Side-chain chemistry at a nanobody interface with a bacterial four-helix bundle protein

A surface that mixes hydrocarbon with charge poses a double problem: a binder has to cover the nonpolar side chains while compensating the polar groups for the water they lose. The site on this target, a bacterial four-helix bundle protein, was such a surface, with leucine, isoleucine and aromatic residues lying among lysines, asparagines and acids.

The target sequence was: MGTKSFKDLIVWQKAKQLAVLIYKLTESFPKSELYGLTNQMRRAAISISSNIAESYHRFHKKEKQQMLAIAFGSGSELESQIEIAKVLFPGDNFSEAEKLLQEVQKILNNFLTKS

The starting binder, a 125-residue nanobody, was: EVQLVESGGGVVQPGGSLRLSCAASGFTFSYYSMSWVRQAPGKGPEWVSSILQNVDLTLYADSVKGRFTISRDNSKNTLYLQMNSLRPEDTALYYCARDAFGGIFIGFPEEFDHSSQGTLVTVSS

Here is the predicted structure of the unmutated complex.
């Protein structure tokens, strides 16, 4: 019996929480970043959860690996963007987002390197 | 042949502690993420905790966070669950499970590829 929904995957739930948190954090960014860092961070965060969800419906391990590799890459992109945001907006607290991202990335990396 | 054999269940009063063990054989224990799952009477399986292979990441269900600690000893091929501050709602059959997919299916205990038979933990006043 397979799973009923990707929504029950712990890794997806954490990626969703991360995306929501990124939206909240970027609300405080200057409006001049709306089409810059704000947009890029939000897109990267959504890409993580979206690709995890899509991988759930793949029947073959190789196809799952391809989708989860995209999610992992988007996570690396978001990590880089958070480091930039920490320099530009040192009054903001990114630690919860970093922790969630690390947990998601560790789970993804474990799957991708287990072959 | 893959085998997982758990022990350490029993009856304990609310607020008490128990330590569960899961002895693994028939596979290279250190290559696998491991999980604890519980099933209360009349309910479906509920994921409790996981420890991922080759990383320092342990994960807990919200209902047990801060009270339970998962650990492993790869030299003894043994998985552990230290359960503190036990509550009546922790009463369940507890079993350990092997995760062949590196943690991707945490949340779906039915997707683990091998599990033990279970040890009963009863928390009653």
């Amino acid at each position: 019996m397979g799973t009923k929904s990707f929504k029950d995957l712990i890794v997806w739930q954490k990626a969703k929480q991360l995306a929501v948190l990124i939206y909240k954090l970027t609300e405080s960014f200057p409006k001049s970043e709306l089409y810059g860092l704000t947009n890029q961070m939000r897109r990267a965060a959504i890409s993580i959860s979206s690709n995890i969800a899509e991988s759930y419906h793949r029947f073959h391990k190789k196809e799952k690996q391809q989708m989860l590799a995209i999610a992992f890459g988007s996570g690396s992109e978001l990590e880089s963007q958070i480091e930039i945001a920490k320099v530009l907006f040192p009054g903001d607290n990114f630690s919860e987002a970093e922790k969630l991202l690390q947990e998601v990335q560790k789970i993804l990396n474990n799957f991708l390197t287990k072959s | 042949e893959v085998q997982l054999v758990e022990s350490g269940g029993g009856v304990v009063q609310p607020g008490g502690s128990l330590r569960l063990s899961c002895a693994a054989s028939g596979f290279t224990f250190s290559y696998y993420s491991m999980s604890w799952v519980r099933q209360a009477p009349g309910k479906g399986p509920e994921w409790v905790s996981s420890i991922l292979q080759n990383v320092d990441l342990t994960l807990y269900a919200d209902s047990v966070k801060g009270r339970f600690t998962i650990s492993r000893d790869n030299s003894k091929n043994t998985l552990y669950l230290q359960m503190n501050s036990l509550r009546p709602e922790d009463t369940a059959l507890y079993y350990c499970a092997r995760d062949a997919f590196g943690g991707i299916f945490i949340g779906f205990p039915e997707e683990f590829d091998h599990s033990s038979q279970g040890t009963l933990v009863t928390v009653s006043s």

Residues were numbered sequentially along each chain, not by an antibody convention. However plausible, all structures and binding effects described here were computed, not measured. Each round mutated the best design so far, called the baseline.

Round 1 introduced Q53S+F108R. The binder's Gln53 had only grazed target Asn110 and Lys114, while Phe108 had rested against target Asp8, Leu9 and Tyr56. The predicted change in binding was a large increase, and both mutations entered the baseline. Ser53 hydrogen-bonded to Asn110. Arg108 kept the ring's packing partners, reached target Lys4, and added a salt bridge to Asp8 and a hydrogen bond to Tyr56, against which binder Phe105 now also packed. Arginine plausibly suited this patch by combining a long aliphatic stem with a charged tip, although either mutation could have supplied the gain.

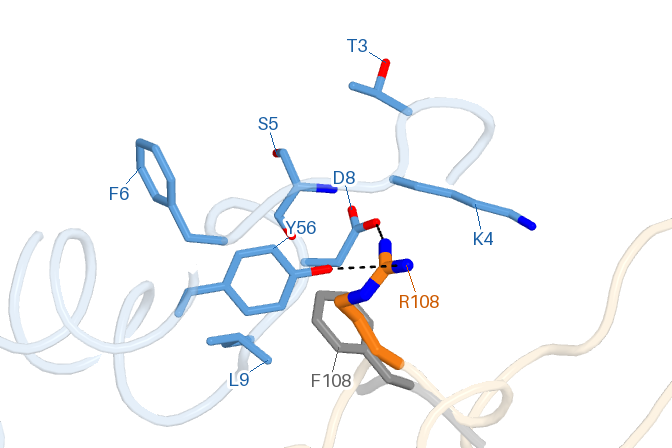
F108R beside target Lys4, Asp8, Leu9 and Tyr56, with the old side chain in gray, the new one in orange and target residues in blue. Dashes in these pictures mark polar contacts in a single prediction; the text goes by what most predictions agree on, which may be fewer bonds.

Round 2 tested I106V+R108Y. Binder Ile106 had met target Ile10 through both packing and a backbone-to-backbone hydrogen bond, and Arg108 had bonded to target Asp8 and Tyr56. The pair was predicted to destabilize the complex greatly and was dropped. Val106 preserved both links to Ile10. Tyr108 covered the same patch as arginine and bonded to the backbone of target Ser5, but lacked the bonds to Asp8 and Tyr56, and binder Phe105 left Tyr56. Position 108 therefore seemed the likelier source of the loss.

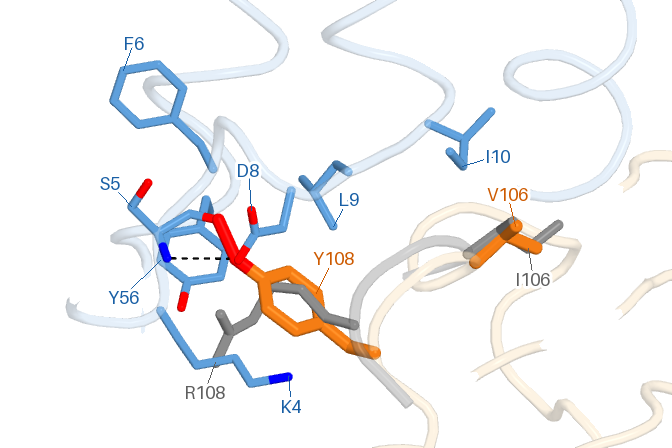
I106V+R108Y near target Ser5, Asp8, Ile10 and Tyr56.

In round 3, G103L+I106M replaced a glycine that had brushed target Ile107 and the isoleucine paired with target Ile10. With these mutations, the binder was expected to underperform the baseline, which was retained. Leu103 reached target Leu68 and Phe111. The backbone of Met106 bonded to target Asp8, while binder Ile104 took over the bond to Ile10, and binder Asn54 and Val55 lost contacts with target Asn110. The loop had apparently slipped in register, gaining packing at the expense of contacts elsewhere.

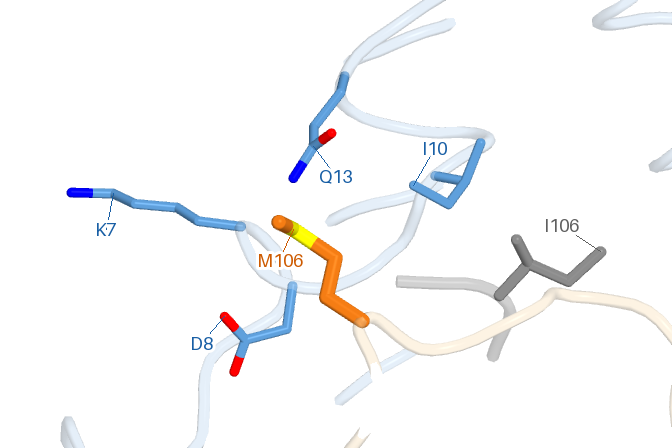
I106M near target Asp8, Ile10 and Gln13, with the old binder superposed on the new pose.

Round 4 combined G102F+R108G. The backbone of binder Gly102 had bonded to target Asn110, and Arg108 had occupied the patch around target Asp8. Computed binding fell sharply, and neither mutation was kept. Phe102 retained the backbone bond and lay against target Phe111 and Lys114, whereas Gly108 made no lasting contact. Removing the arginine probably cost binding, but the added ring could also have done harm.

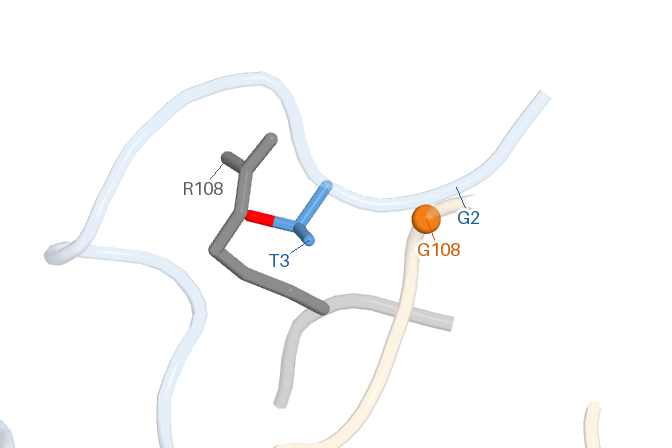
R108G near target Gly2 and Thr3, with the old binder superposed on the new pose.

Round 5 made F101L+I106F, at binder positions that had packed against target Phe111 and Ile10, respectively. The modelled outcome was a much less stable complex, so the baseline stood. The variant could not be placed reliably on the target, leaving no contacts to explain the loss. Preserving hydrophobic character at both positions had evidently not been enough.

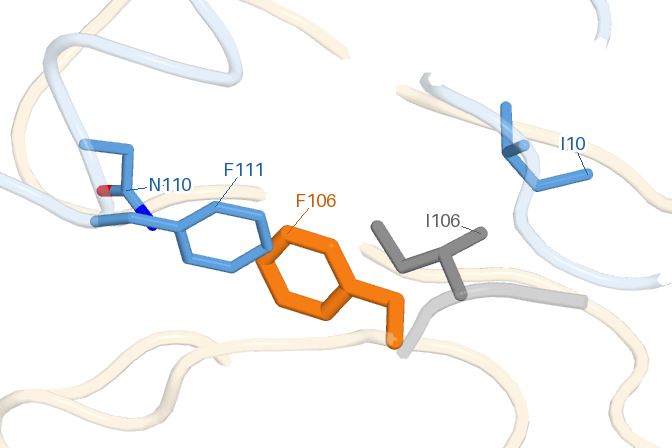
I106F with target Ile10, Asn110 and Phe111.

Round 6 tried G102F+R108D, again replacing the glycine bonded to target Asn110 and the arginine paired with target Asp8. A binder carrying both was predicted to fall far short of the baseline and was set aside. No dependable binding geometry emerged. Repulsion between Asp108 and the target's Asp8 was a reasonable suspicion, but could not be separated from the effect of Phe102.

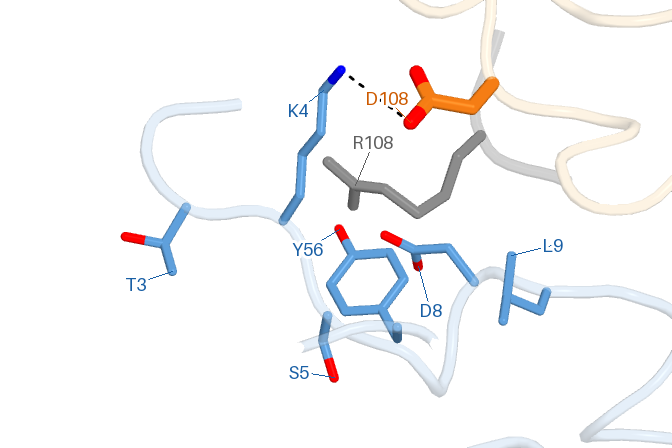
R108D with target Lys4, Asp8, Leu9 and Tyr56.

In round 7, S53Q+G102N altered two binder residues that had hydrogen-bonded to target Asn110. Predicted binding decreased, and the pair was not adopted. Both bonds survived, and Asn102 added packing against target Asn110 and Lys114, while binder Val55 lost its contact with Asn110. These small differences did not clearly explain the result, though two larger side chains might have crowded the area.

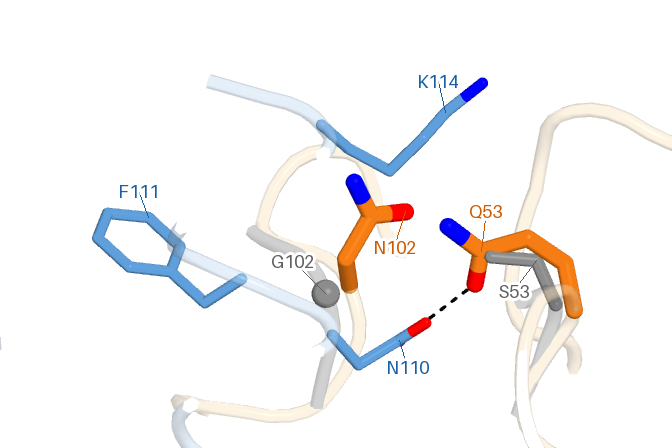
S53Q+G102N around target Asn110, Phe111 and Lys114.

Round 8 paired I106F+R108G, changing the binder's partners for target Ile10 and for target Asp8 and Tyr56. The mutations were computed to destabilize the complex and were discarded. Phe106 kept both links to Ile10, but Gly108 scarcely reached Asp8, so the missing arginine contacts offered the simplest explanation. Because this loss was milder than those of rounds 4 and 5, it also cast suspicion on G102F and F101L.

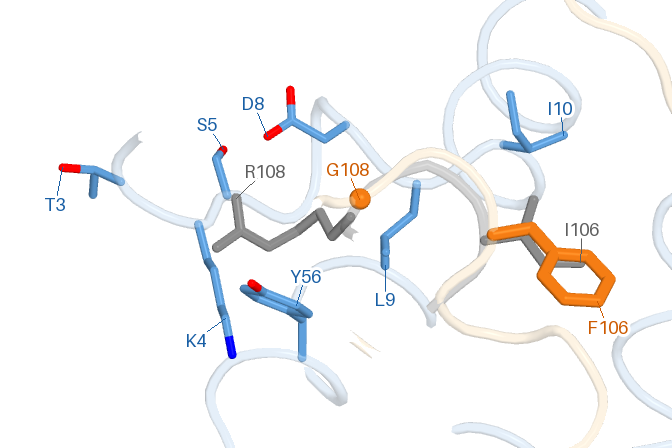
I106F+R108G near target Asp8, Leu9, Ile10 and Tyr56.

Round 9 examined N54L alone, at a binder residue that had made a backbone hydrogen bond with target Asn110. With leucine there, the binder was expected to trail the baseline by a wide margin, and Asn54 stayed. The variant had no trustworthy placement. By inference, a small polar amide suited this neighborhood better than a branched hydrocarbon.

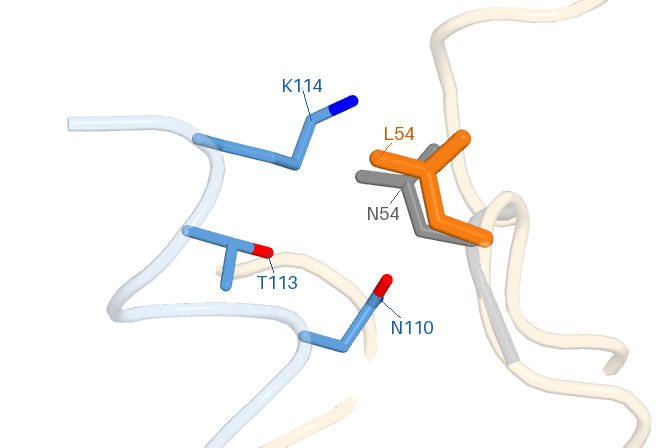
N54L near target Asn110, Thr113 and Lys114, with the variant superposed on the earlier design's pose.

Round 10 introduced S33D, where the binder's serine had hydrogen-bonded to target Asn110. The predicted effect on binding was an increase, and the mutation joined the baseline. Asp33 kept that bond and formed a salt bridge with target Lys114, although binder Phe101 loosened from target Phe111. The carboxylate probably helped by complementing the lysine's charge while still accepting a hydrogen bond.

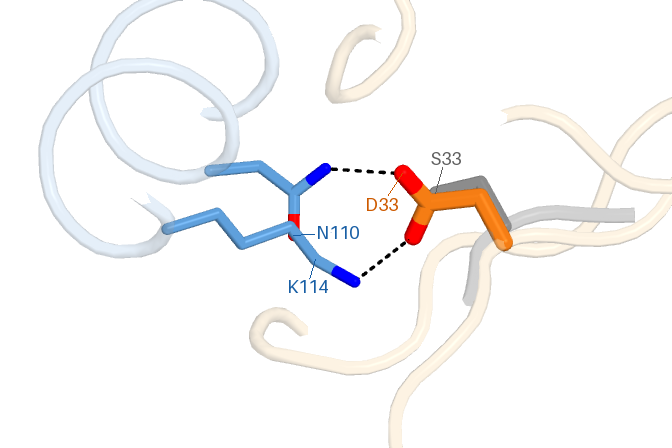
S33D beside target Asn110 and Lys114.

Round 11 tested E110D+E111I. Binder Glu110 had made no persistent contact, and Glu111 had only skimmed target Tyr56. Together the mutations stabilized the modelled complex, and both were carried forward. Asp110 formed a salt bridge with target Lys4, while Ile111 found no steady partner. Binder Asn54, Leu59 and Phe105 gained packing against target Asn110, Ile10 and Leu9, respectively. Arg108 lost some packing and its bridge to Asp8 but kept its bond to Tyr56. The new ion pair and packing may have outweighed those losses, though neither mutation could be credited alone.

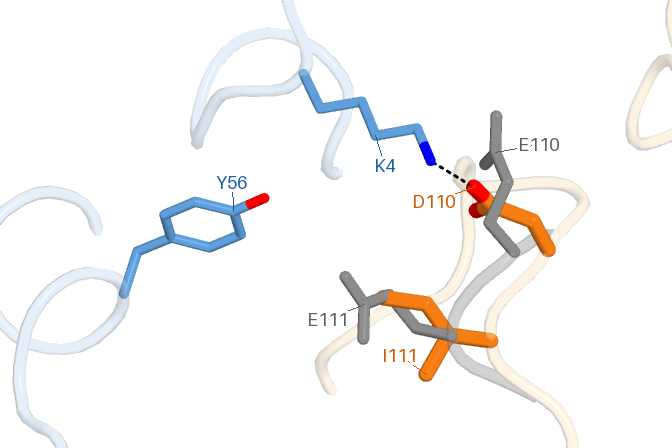
E110D+E111I near target Lys4 and Tyr56.

In round 12, D110W replaced the aspartate paired with target Lys4. So long as it carried tryptophan there, the binder was predicted to lag far behind the baseline, and Asp110 was retained. Its position on the target was too uncertain for contacts to be read. Loss of the charge, the bulk of the indole, or both could have been responsible.

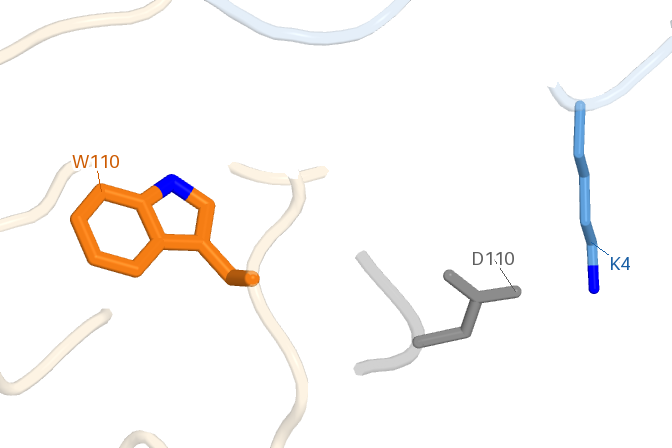
D110W beside target Lys4, with the variant superposed on the earlier design's pose.

Round 13 made D33Y+D56M. Binder Asp33 had engaged target Asn110 and Lys114, and Asp56 had made a backbone hydrogen bond with target Lys106. Computed binding dropped steeply, leaving the baseline in place. No reliable arrangement of the complex was obtained. Removing two acids that lay near lysines plausibly weakened the electrostatic match, but their shares were unresolved.

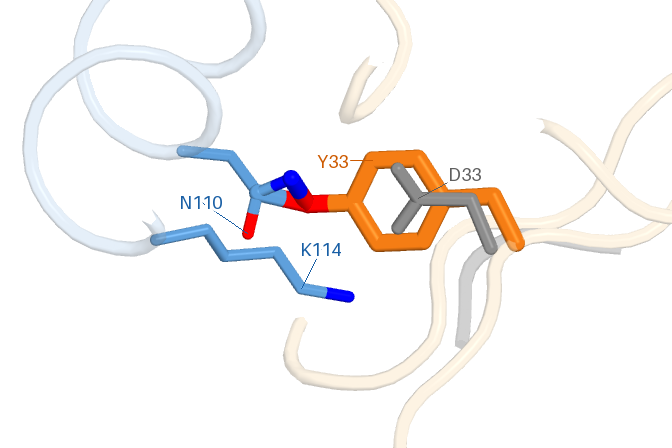
D33Y with target Asn110 and Lys114.

Round 14 combined S53R+G102M. In this baseline, binder Ser53 had bonded to target Lys114, and Gly102 to target Asn110. The predicted outcome was a strongly destabilized complex, and the pair was rejected. Arg53 bonded to Asn110, and Met102 kept the backbone bond while touching target Phe111. However, binder Asp33 lost its bridge to Lys114, and Asn54 lost a hydrogen bond to target Thr113. The long side chains seemed to have disrupted a polar network worth more than their new contacts.

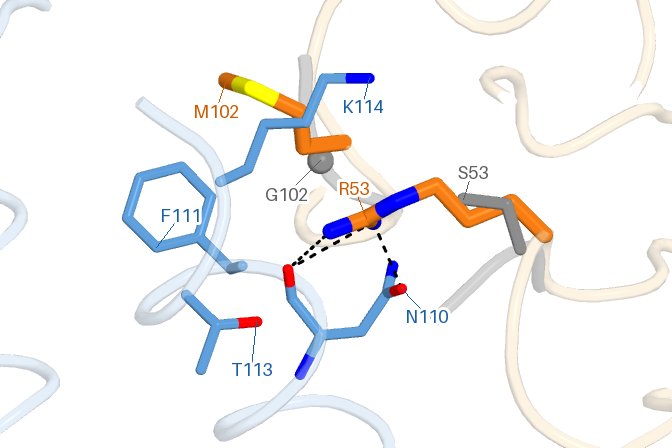
S53R+G102M around target Asn110, Phe111, Thr113 and Lys114.

Round 15 tried F101P, at a binder residue by then in only marginal contact with target Phe111. The proline variant was expected to bind far less well than the baseline and was not kept. Pro101 had no stable contact with the target, but so small a change hardly explained the result. Proline might have distorted the loop backbone, or the ring might have supported the loop internally, which would also fit round 5.

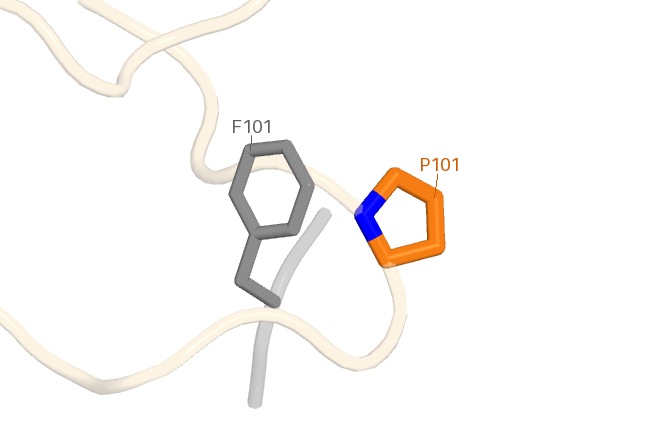
F101P, with no target residue near enough to be drawn.

Round 16 introduced G107L+R108W. Binder Gly107 had lightly touched target Asp8 and Ile10, while Arg108 had packed against target Lys4 and Asp8 and bonded to Tyr56. Predicted binding showed a large decrease, so neither was adopted. Leu107 packed against Asp8 and Ile10, and Trp108 against Lys4 and Asp8. The Tyr56 bond disappeared, as did binder Ile106's backbone bond and Leu59's packing with Ile10. The added bulk probably displaced the loop, outweighing any relief from removing a positive charge near Lys4.

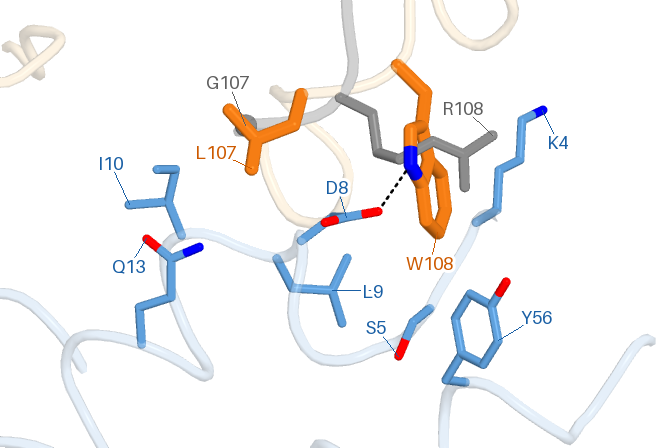
G107L+R108W near target Lys4, Asp8, Ile10 and Tyr56.

In round 17, I104V shortened a binder side chain that had rested on target Leu68 and Phe111. The mutation was computed to make the complex less stable, and isoleucine stayed. Val104 touched the same residues, while binder Arg108 shifted its packing from target Asp8 to Leu9. With one carbon fewer, valine presumably filled the hydrophobic patch less completely.

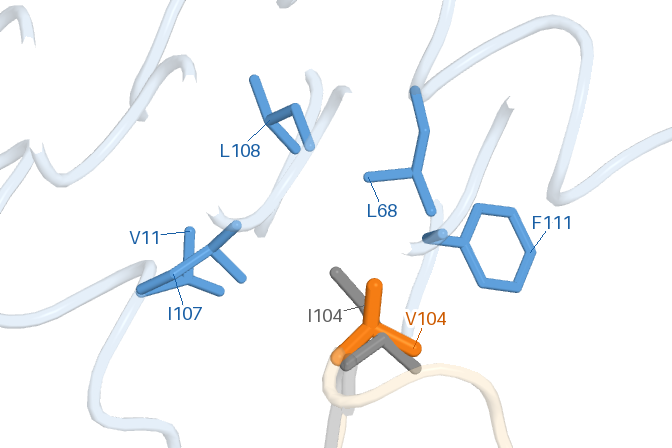
I104V among target Val11, Leu68, Ile107, Leu108 and Phe111.

Round 18 examined G102R alone, at the glycine whose backbone had bonded to target Asn110. With arginine included, the binder was predicted to underperform the baseline severely, and glycine was kept. Arg102 preserved the bond and packed against target Phe111, but binder Tyr31, Asp33 and Ser53 all lost their polar links to target Lys114. Charge repulsion may have contributed, although the losses in variants with neutral replacements suggested that this position had little tolerance for a larger residue.

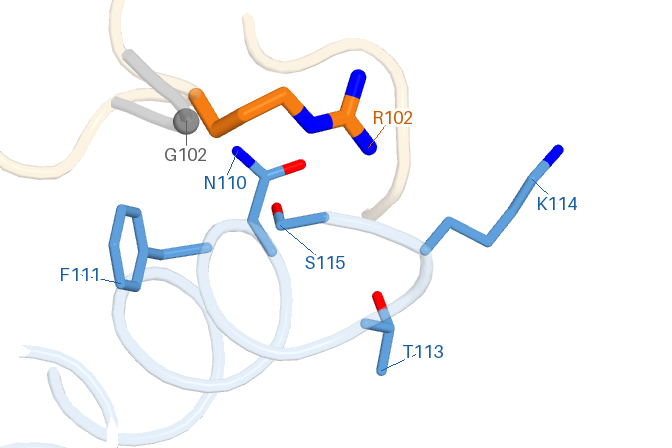
G102R beside target Asn110, Phe111, Thr113 and Lys114.

Round 19 tested D33S+F105Y. Binder Asp33 had bonded to target Asn110 and Lys114, and Phe105 had lain against target Leu9 and Tyr56. The modelled change in binding was a decrease, and the baseline remained. Tyr105 kept the packing and added a hydrogen bond to target Lys64. Ser33 still bonded to Asn110, but the salt bridge to Lys114 was gone, along with binder Ser53's bond to that lysine. Given round 10, the lost carboxylate was the likely cause, and the tyrosine's own effect remained unknown.

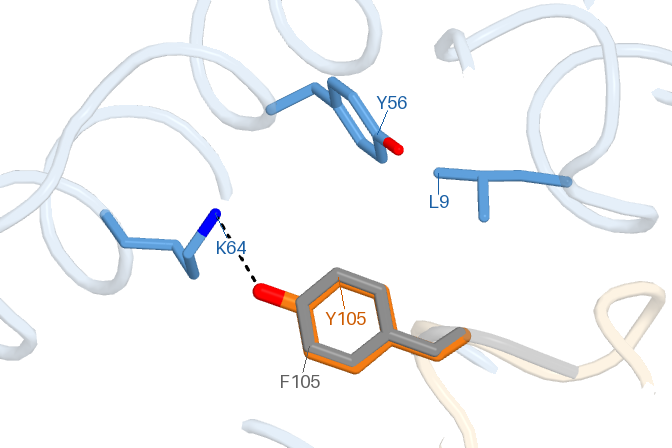
F105Y beside target Leu9, Tyr56 and Lys64.

The best design overall was that of round 11, which carried S33D+Q53S+F108R+E110D+E111I. It was predicted to bind far better than the starting nanobody, and its interface was modelled with confidence.

Its sequence was: EVQLVESGGGVVQPGGSLRLSCAASGFTFSYYDMSWVRQAPGKGPEWVSSILSNVDLTLYADSVKGRFTISRDNSKNTLYLQMNSLRPEDTALYYCARDAFGGIFIGRPDIFDHSSQGTLVTVSS

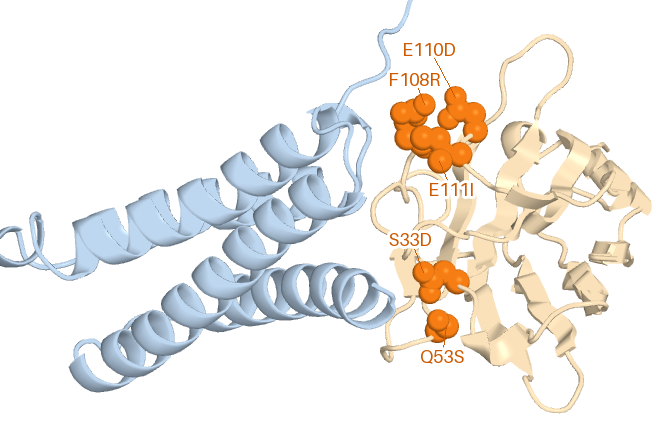
The whole final complex, with the target in pale blue, the binder in pale orange and side chains that differ from the start as orange spheres.

Taken together, the predictions favored a binder with closely fitted hydrophobic contacts flanked by compact polar residues. Ile104 covered target Leu68 and Phe111 better than valine did, and Phe105 lay on target Leu9 and Tyr56. Ile106 paired its backbone with target Ile10, which binder Trp47 and Leu59 also contacted, while binder Leu52, Leu57 and Leu59, never varied, covered target Ile107. Around target Asn110, Thr113 and Lys114, the preferred binder residues were aspartate at 33, serine at 53, asparagine at 54 and glycine at 102. At the other end, the favored designs had arginine at 108, bonding to target Tyr56, and aspartate at 110, facing target Lys4.

The predictions disfavored variants that removed acids near the target's lysines, put leucine at 54, replaced Phe101, or enlarged the loop glycines at 102, 103 and 107, although the last two were changed only alongside other mutations. Extra contacts were generally not expected to improve binding when they came at the cost of the Ile106 backbone pairing with target Ile10 or the polar network around target Lys114.